# Mutating a minibinder against a Symbiodinium Fe2OG dioxygenase domain-containing protein

Target sequence: MPLSLADDVACGSEEHLLGLFEAVSDRWQLPELEILEDAQYCVYGPEDHFDWHQDQPDVAPPPARRLSLVVMLSAPGDFSGGDLELNTTGIVRPGLLAGDAIIFPSETVEHRVAPVEAGMRQTLVCWAYDAA

Starting binder, 93 residues: MVTVILDDDEMVDALDRLAKFLYEFIIENDDNIREIGDEGDDVPVFGFSSVIDEEEKEEYKEILKQIVEIADEIFEEFKKDGGSFEKIIIKFQ

Predicted starting complex, target first:
Amino acid sequence: MPLSLADDVACGSEEHLLGLFEAVSDRWQLPELEILEDAQYCVYGPEDHFDWHQDQPDVAPPPARRLSLVVMLSAPGDFSGGDLELNTTGIVRPGLLAGDAIIFPSETVEHRVAPVEAGMRQTLVCWAYDAA
Amino acid sequence: MVTVILDDDEMVDALDRLAKFLYEFIIENDDNIREIGDEGDDVPVFGFSSVIDEEEKEEYKEILKQIVEIADEIFEEFKKDGGSFEKIIIKFQ
């Protein structure tokens, strides 16, 4: 059976994901981006948290994360605690509803997930890279 | 705690539909982006807002529901085996 290039294996459905990132990338004067990392479906249950961090914490040569996408999959009534907090020009709590999405620079926006008290906090997370 | 690697055409298709919806949503009208922070610290937030008509809300809800249902099936299989998971890696194919 002949090996088929791009169409069968490496051809990603990431075309629209890349388009989404690039539609907002000019806000931060970013270089051309690529999708180099698989998506993550993340689940936080009671006591789970993620302390203050940046998704790209170290100055690094390409390949490096430049933009982070988070899609909230849980409704506010599905969990308690678990607020997303961003440190931009002060601490902001966007109050994401189910289906809300947020895109932010991976290198500069510190954020955290406060401890979940009850229920399940479910998100989808994707990144765009500066590949060089 | 378990990281699951999911190689599933249906999930990848659902992610593509989600990305396409969001992309078309934000390019259709600049007012569809809520920005957080001051000048120069834009953090776009897309809401399930009043600017999305009821038909568009239904389509988006179905995309999100599909994603969650696929993930829930995996989660329930782990619960049957006495396991738990915190993360699913969804491979782009």

The site has three parts. The binder's first helix lies against the target helix carrying His16 and Leu20, binder residues 44–46 pair with the target strand at Ala101–Ile103, and binder residues 86–92 run along target Asp38–Val43. All structures here, and the effects of mutations inferred from them, are computed rather than measured.

Each round mutates the binder and compares it with the reference, the best design so far.

## Round 1: Val43Ile and Leu64Phe

Binder Val43 packs on target Ile102 and Phe104, while Leu64, in the second helix, grazes target Val71, Leu73 and Gly99. The variant shows no real change in predicted affinity. Ile43 adds target Val109 and Phe64 packs on target Leu73, Ala98 and Gly99, but losses elsewhere, including a backbone hydrogen bond from binder Glu86, may offset this. The reference stays.

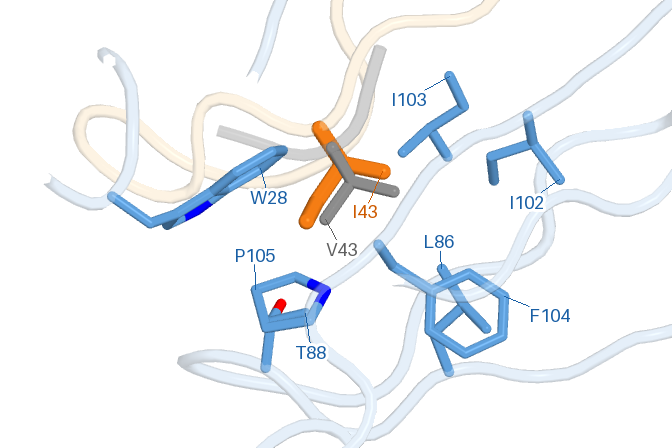
Val43Ile near target Ile102 and Phe104, with the old side chain gray, the new one orange and target residues blue. Dashes in these pictures mark polar contacts in a single prediction; only those that persist from model to model count as bonds in the text.

## Round 2: Ile89Met and Lys91Gln

Ile89, in the binder's last strand, packs on target Asp38 and Gln40, and Lys91 also lies against that aspartate. After these mutations, the binder is predicted to bind more loosely. Met89 keeps only Gln40, and Gln91 holds its contact but has no charge. These small differences do not clearly explain the loss.

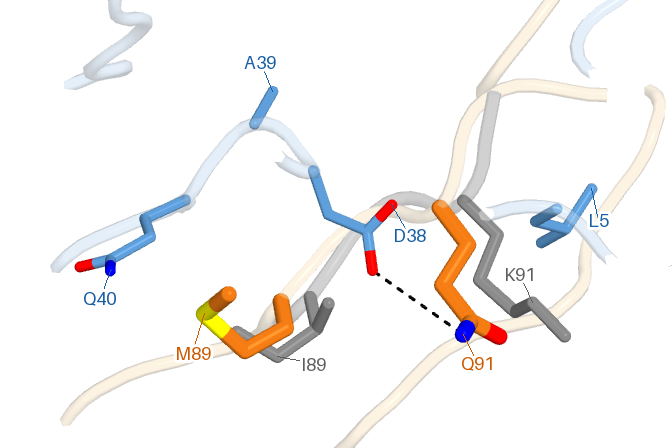
Ile89Met and Lys91Gln beside target Asp38, Ala39 and Gln40.

## Round 3: Met1Pro and Gly47Arg

Binder Met1 has no steady target contact, and Gly47, in a loop, only brushes target Asp100. Against the reference, this pair is predicted to make a better binder. Arg47 forms a salt bridge with Asp100 and hydrogen-bonds to the backbone of target Pro94, work well suited to a long, positive side chain. Pro1 makes no steady contact, so arginine is the likelier cause, though it is not tested alone. Both mutations enter the reference.

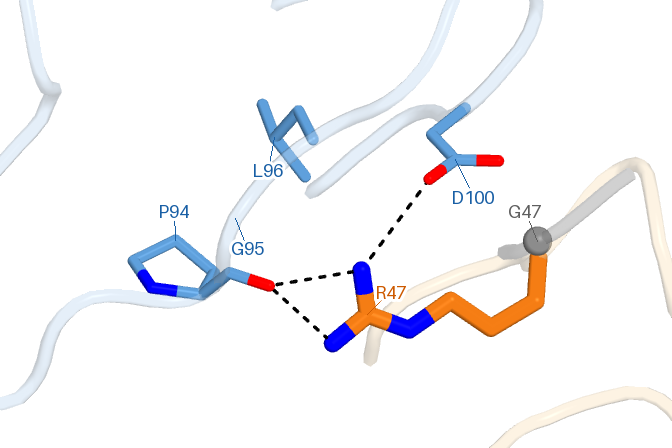
Gly47Arg with target Pro94, Gly95, Leu96 and Asp100.

## Round 4: Val12Met and Ile90Leu

Val12, in the binder's first helix, grazes target Ser13, and Ile90 both packs and pairs backbones with target Ala39. The mutations weaken predicted affinity. Met12 remains marginal, while Leu90 keeps the packing but loses the hydrogen bond, and binder Glu86 loses its own. Leucine favors strands less than β-branched isoleucine does, which may loosen this edge.

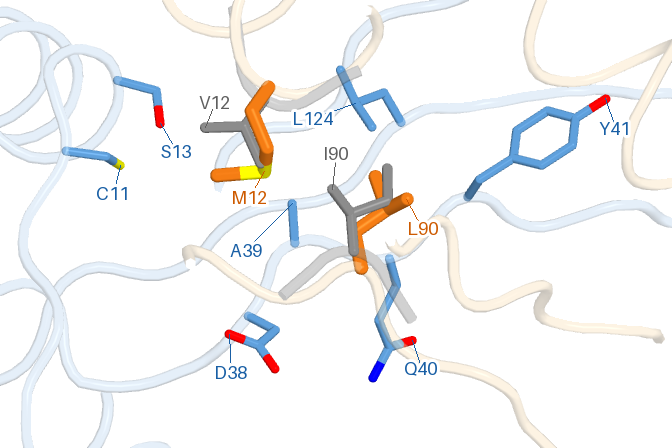
Ile90Leu and Val12Met with target Ser13, Ala39 and their neighbors.

## Round 5: Asp41Ser and Lys91Ala

Binder Asp41 rests on the target loop at Thr88 and Thr89, and Lys91 forms a salt bridge with target Asp38 in the current reference. The modelled result is essentially no change in affinity. Ser41 keeps only Thr88 and Ala91 hardly reaches the aspartate, so the salt bridge appears dispensable. Neither mutation is kept.

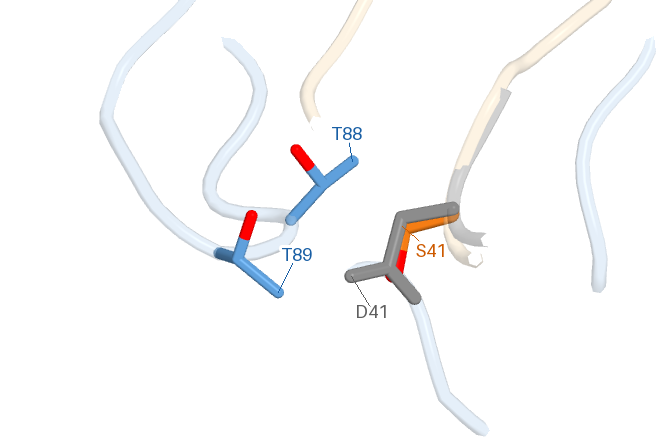
Asp41Ser beside target Thr88 and Thr89.

## Round 6: Asp38Lys and Phe48Trp

Both binder positions are in loops: Asp38 skims target Thr89, while Phe48 packs on target Gly99 and makes a backbone hydrogen bond to Asp100. With these changes, the binder is expected to bind more loosely. Lys38 stays peripheral, and Trp48 keeps the old contacts and adds a hydrogen bond to the backbone of target Ala98. Binder Lys87 loses one to target Gln40, but the contacts offer no convincing explanation.

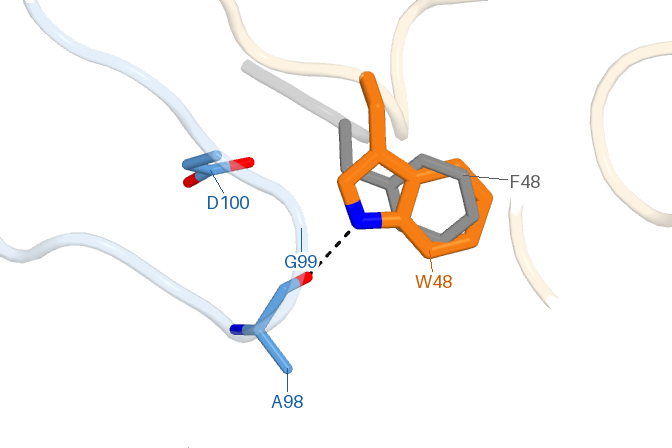
Phe48Trp against target Ala98, Gly99 and Asp100.

## Round 7: Asp42Glu and Ile67Arg

Binder Asp42 lightly touches target Arg27 and Trp28, and Ile67, in the second helix, packs on target Tyr41. The pair is predicted to leave a far poorer binder than the reference. The model cannot place it reliably, so there are no new contacts to read. Forcing a charge into the nonpolar packing at position 67 is a plausible cause.

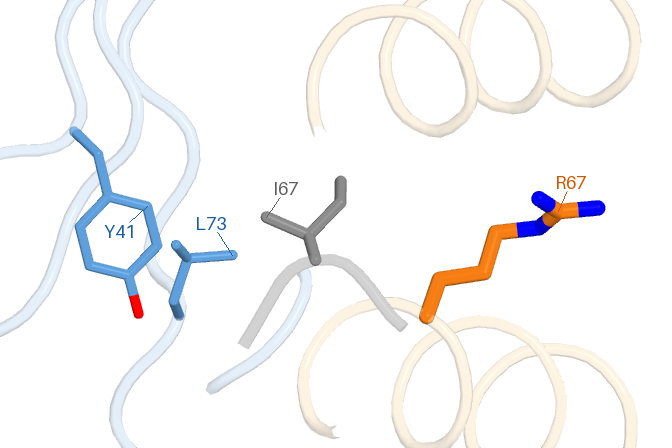
Ile67Arg near target Tyr41 and Leu73, with the variant laid onto the earlier design's pose.

## Round 8: Phe25Ala and Lys91Pro

Phe25, in the binder's first helix, has no steady contact with the target, and Lys91 pairs with target Asp38. These mutations lower predicted affinity. Ala25 likewise makes no contact, and Pro91 only grazes target Leu5 and Asp38. Since alanine at 91 was tolerated, the lost charge is an unlikely explanation. Proline may distort the backbone, or removing the phenyl ring may weaken the binder's own fold.

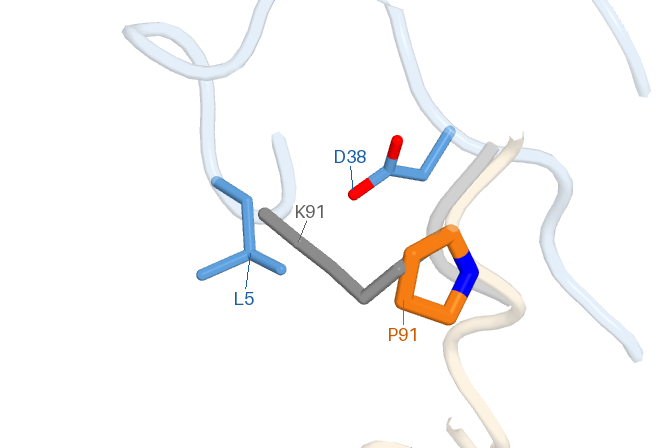
Lys91Pro near target Leu5 and Asp38.

## Round 9: Phe75Leu and Ile89Leu

Phe75, in the binder's second helix, packs on target Tyr41 and Val43, and Ile89 on target Asp38 and Gln40. The variant has about the same computed affinity. Leu75 makes only glancing contacts, Leu89 keeps just Gln40, and binder Phe92 loses a backbone hydrogen bond. Both positions seem to allow some variation. The reference is unchanged.

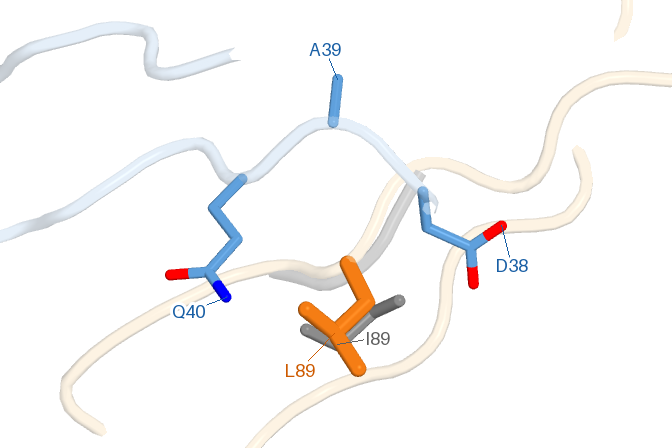
Ile89Leu beside target Asp38, Ala39 and Gln40.

## Round 10: Leu18Asp and Glu86Thr

Leu18, in the binder's first helix, sits just within reach of target Val71 and Leu124, and Glu86 pairs backbones with target Val43. After the change, the binder is predicted to bind far more loosely, and no trustworthy pose emerges. Threonine could in principle make the same backbone bond, so I suspect Asp18, which puts a carboxylate in nonpolar surroundings and is a poor helix former.

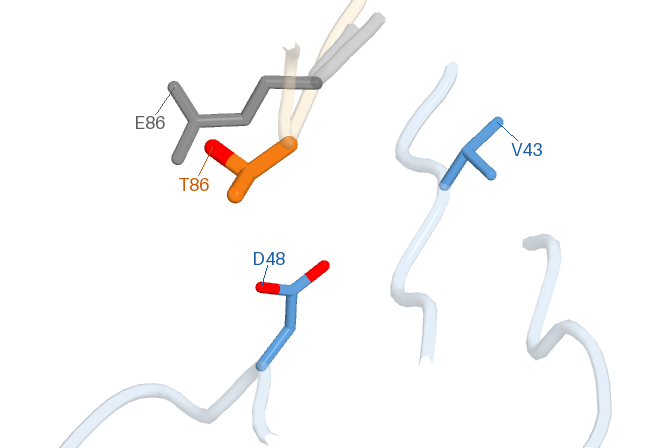
Glu86Thr with target Val43 and Asp48.

## Round 11: Asp38Leu and Phe92Pro

Binder Asp38 skims target Thr89. Phe92 packs among target Leu17, Ile35, Glu37, Asp38 and Ala39, with a backbone hydrogen bond to that aspartate. Relative to the reference, the prediction is a poorer binder. Neither new residue holds a steady contact, and binder Lys87, Ile89 and Ile90 also lose interactions. Proline has neither the large ring nor a backbone NH, so the strand has probably lost an anchor.

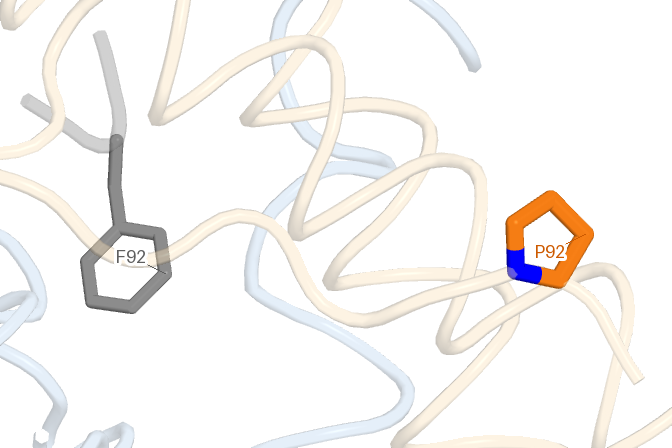
Phe92Pro, with the old binder laid onto the new pose and no target residue close enough to draw.

## Round 12: Ala19Gln and Glu35Gln

Ala19, in the binder's first helix, packs on target His16 and Leu17, and Glu35, in a strand, forms a salt bridge with target Arg27. The mutations sharply weaken predicted affinity. Gln19 keeps only Leu17, Gln35 loses its partner, and binder Ile90 and Phe92 shed packing. Glutamine may be too large to fit between the helices, though the lost bridge could also contribute.

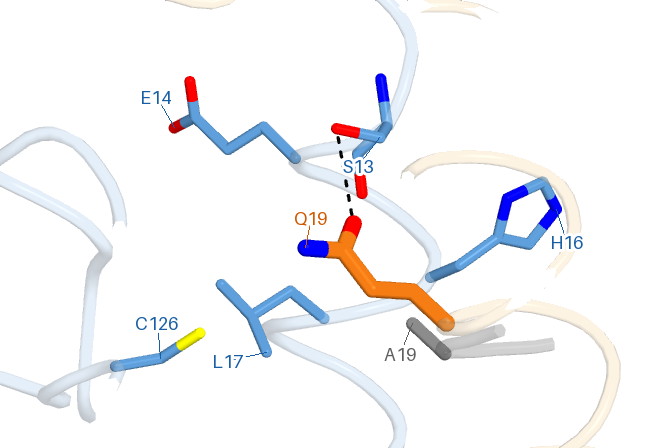
Ala19Gln beside target Ser13, His16 and Leu17.

## Round 13: Asp42Arg and Val43Ile

Binder Asp42 grazes target Arg27 and Trp28, and Val43 packs on target Ile102 and Phe104. This variant shows a gain in predicted affinity. Ile43 extends the packing to target Leu86 and Thr88, binder Asp41 gains a hydrogen bond to target Thr89, and Arg42 only brushes Arg27. Fuller nonpolar packing may help, but Val43Ile brought no gain in round 1, with a different partner and background, so the credit stays with the pair. Both join the reference.

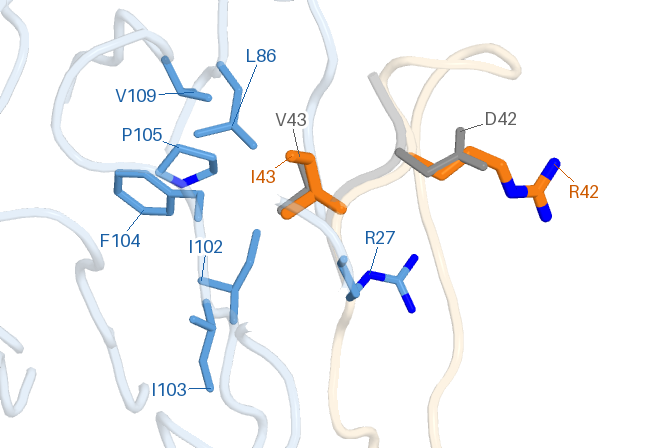
Val43Ile and Asp42Arg with target Arg27, Leu86, Ile102 and Phe104.

## Round 14: Phe46Ile and Lys61Phe

Binder Phe46 pairs backbones with target Ala101 and packs on it and on Asp100, while Lys61, in the second helix, has no steady contact. Once mutated, the binder is expected to bind more loosely. Ile46 keeps Ala101 but gives up Asp100, and binder Phe48 comes off target Gly99. Phe61 reaches target Ala98, which apparently does not make up for the reduced packing around position 46.

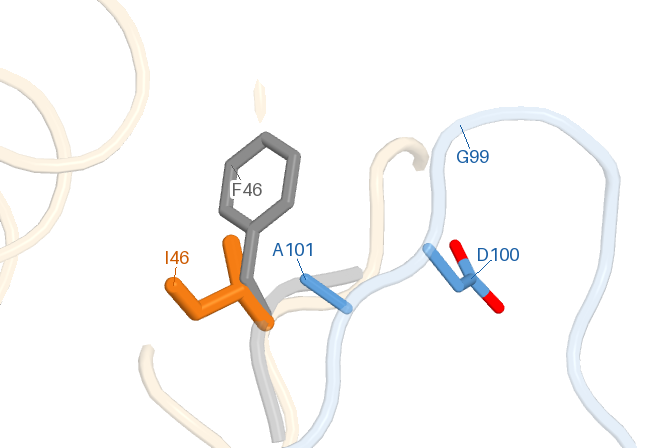
Phe46Ile against target Gly99, Asp100 and Ala101.

## Round 15: Arg42Lys and Phe92Ala

Binder Arg42 just touches target Arg27, and Phe92 sits in its pocket between target Leu17 and Ile35–Ala39. Against the reference, this is predicted to be a poorer binder. Lys42 remains marginal, but Ala92 loses all steady contact and the pose shifts. Binder Glu86 and Ile88 lose their backbone pairing, and Val2 pairs with target Val43 instead. Together with round 11, this suggests that the ring holds the last strand in place.

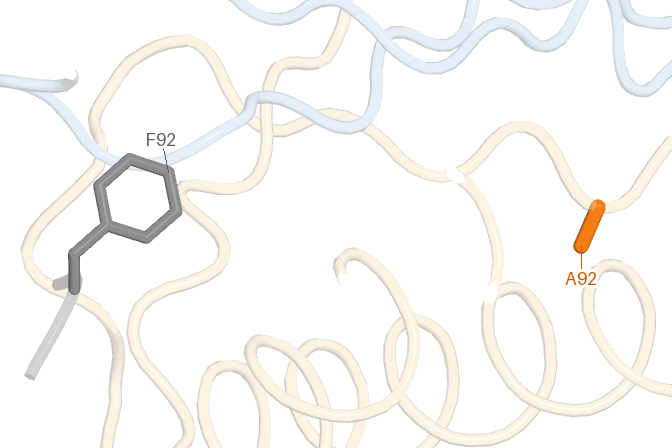
Phe92Ala, with the old binder laid onto the new pose and no target residue near enough to show.

## Round 16: Asp16Glu and Glu35Gln

Asp16, in the binder's first helix, hydrogen-bonds to target His16, and Glu35 bridges to target Arg27. The mutations leave predicted affinity about as it is. Glu16 keeps the hydrogen bond and adds packing on target Ser13, while Gln35 barely reaches the arginine. Unless Glu16 compensates, the bridge matters little, which points to Ala19Gln as the main problem in round 12. The reference stands.

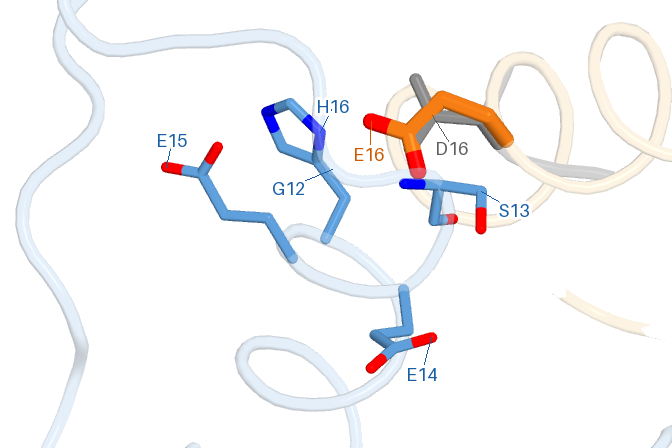
Asp16Glu beside target Ser13 and His16.

## Round 17: Ile88Leu and Ile90Pro

Binder Ile88 and Ile90 pack and pair backbones with target Tyr41 and Ala39, respectively. The variant shows a loss in predicted affinity. Neither new residue keeps a steady contact, and the pose shifts, with binder Val2 again replacing Glu86 at target Val43. Proline cannot donate a backbone hydrogen bond and leucine is a weaker strand former, so both may help undo the pairing.

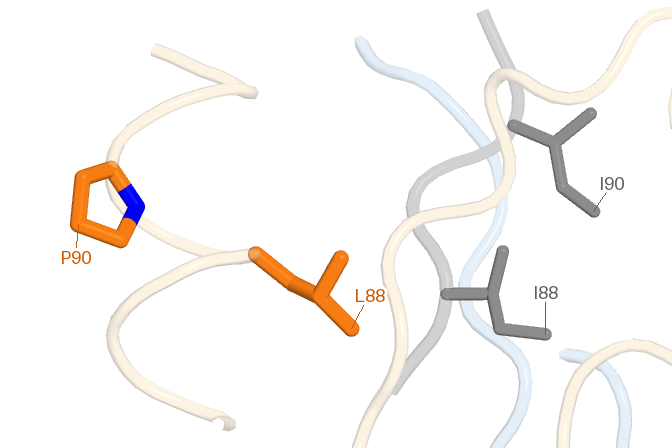
Ile88Leu and Ile90Pro, with the old binder laid onto the new pose and no target residue within drawing range.

## The final design

The best design comes from round 13 and carries Met1Pro, Asp42Arg, Val43Ile and Gly47Arg. It is predicted to bind far better than the start, with a confidently modelled interface.

Final sequence: PVTVILDDDEMVDALDRLAKFLYEFIIENDDNIREIGDEGDRIPVFRFSSVIDEEEKEEYKEILKQIVEIADEIFEEFKKDGGSFEKIIIKFQ

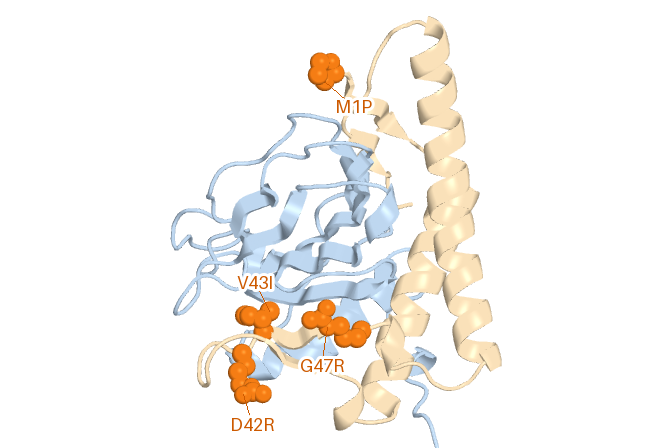
The final complex, with the target pale blue, the binder pale orange and side chains that differ from the start as orange spheres.

## What this target wants

Since mutations came in pairs, each preference is an inference. The predictions favor keeping both stretches of backbone pairing. Along target Ala39–Val43, that means isoleucines at binder 88 and 90, followed by Phe92 filling the pocket by target Leu17 and Ile35. Along target Ala101–Ile103, it means a branched nonpolar residue at binder 43, an aromatic at 46, and arginine at 47 to meet target Asp100. The best design pairs Ile43 with Arg42, although the contacts do not show what that arginine adds.

On the binder's helices, the predictions favor a small residue at 19, an acid at 16 facing target His16, and nonpolar side chains at 18 and 67. The salt bridges from binder 35 and 91 look optional, and leucine is tolerated at 75 and 89. Avoid charges in the nonpolar packing, bulk at 19, proline at 90–92, and loss of the ring at 92.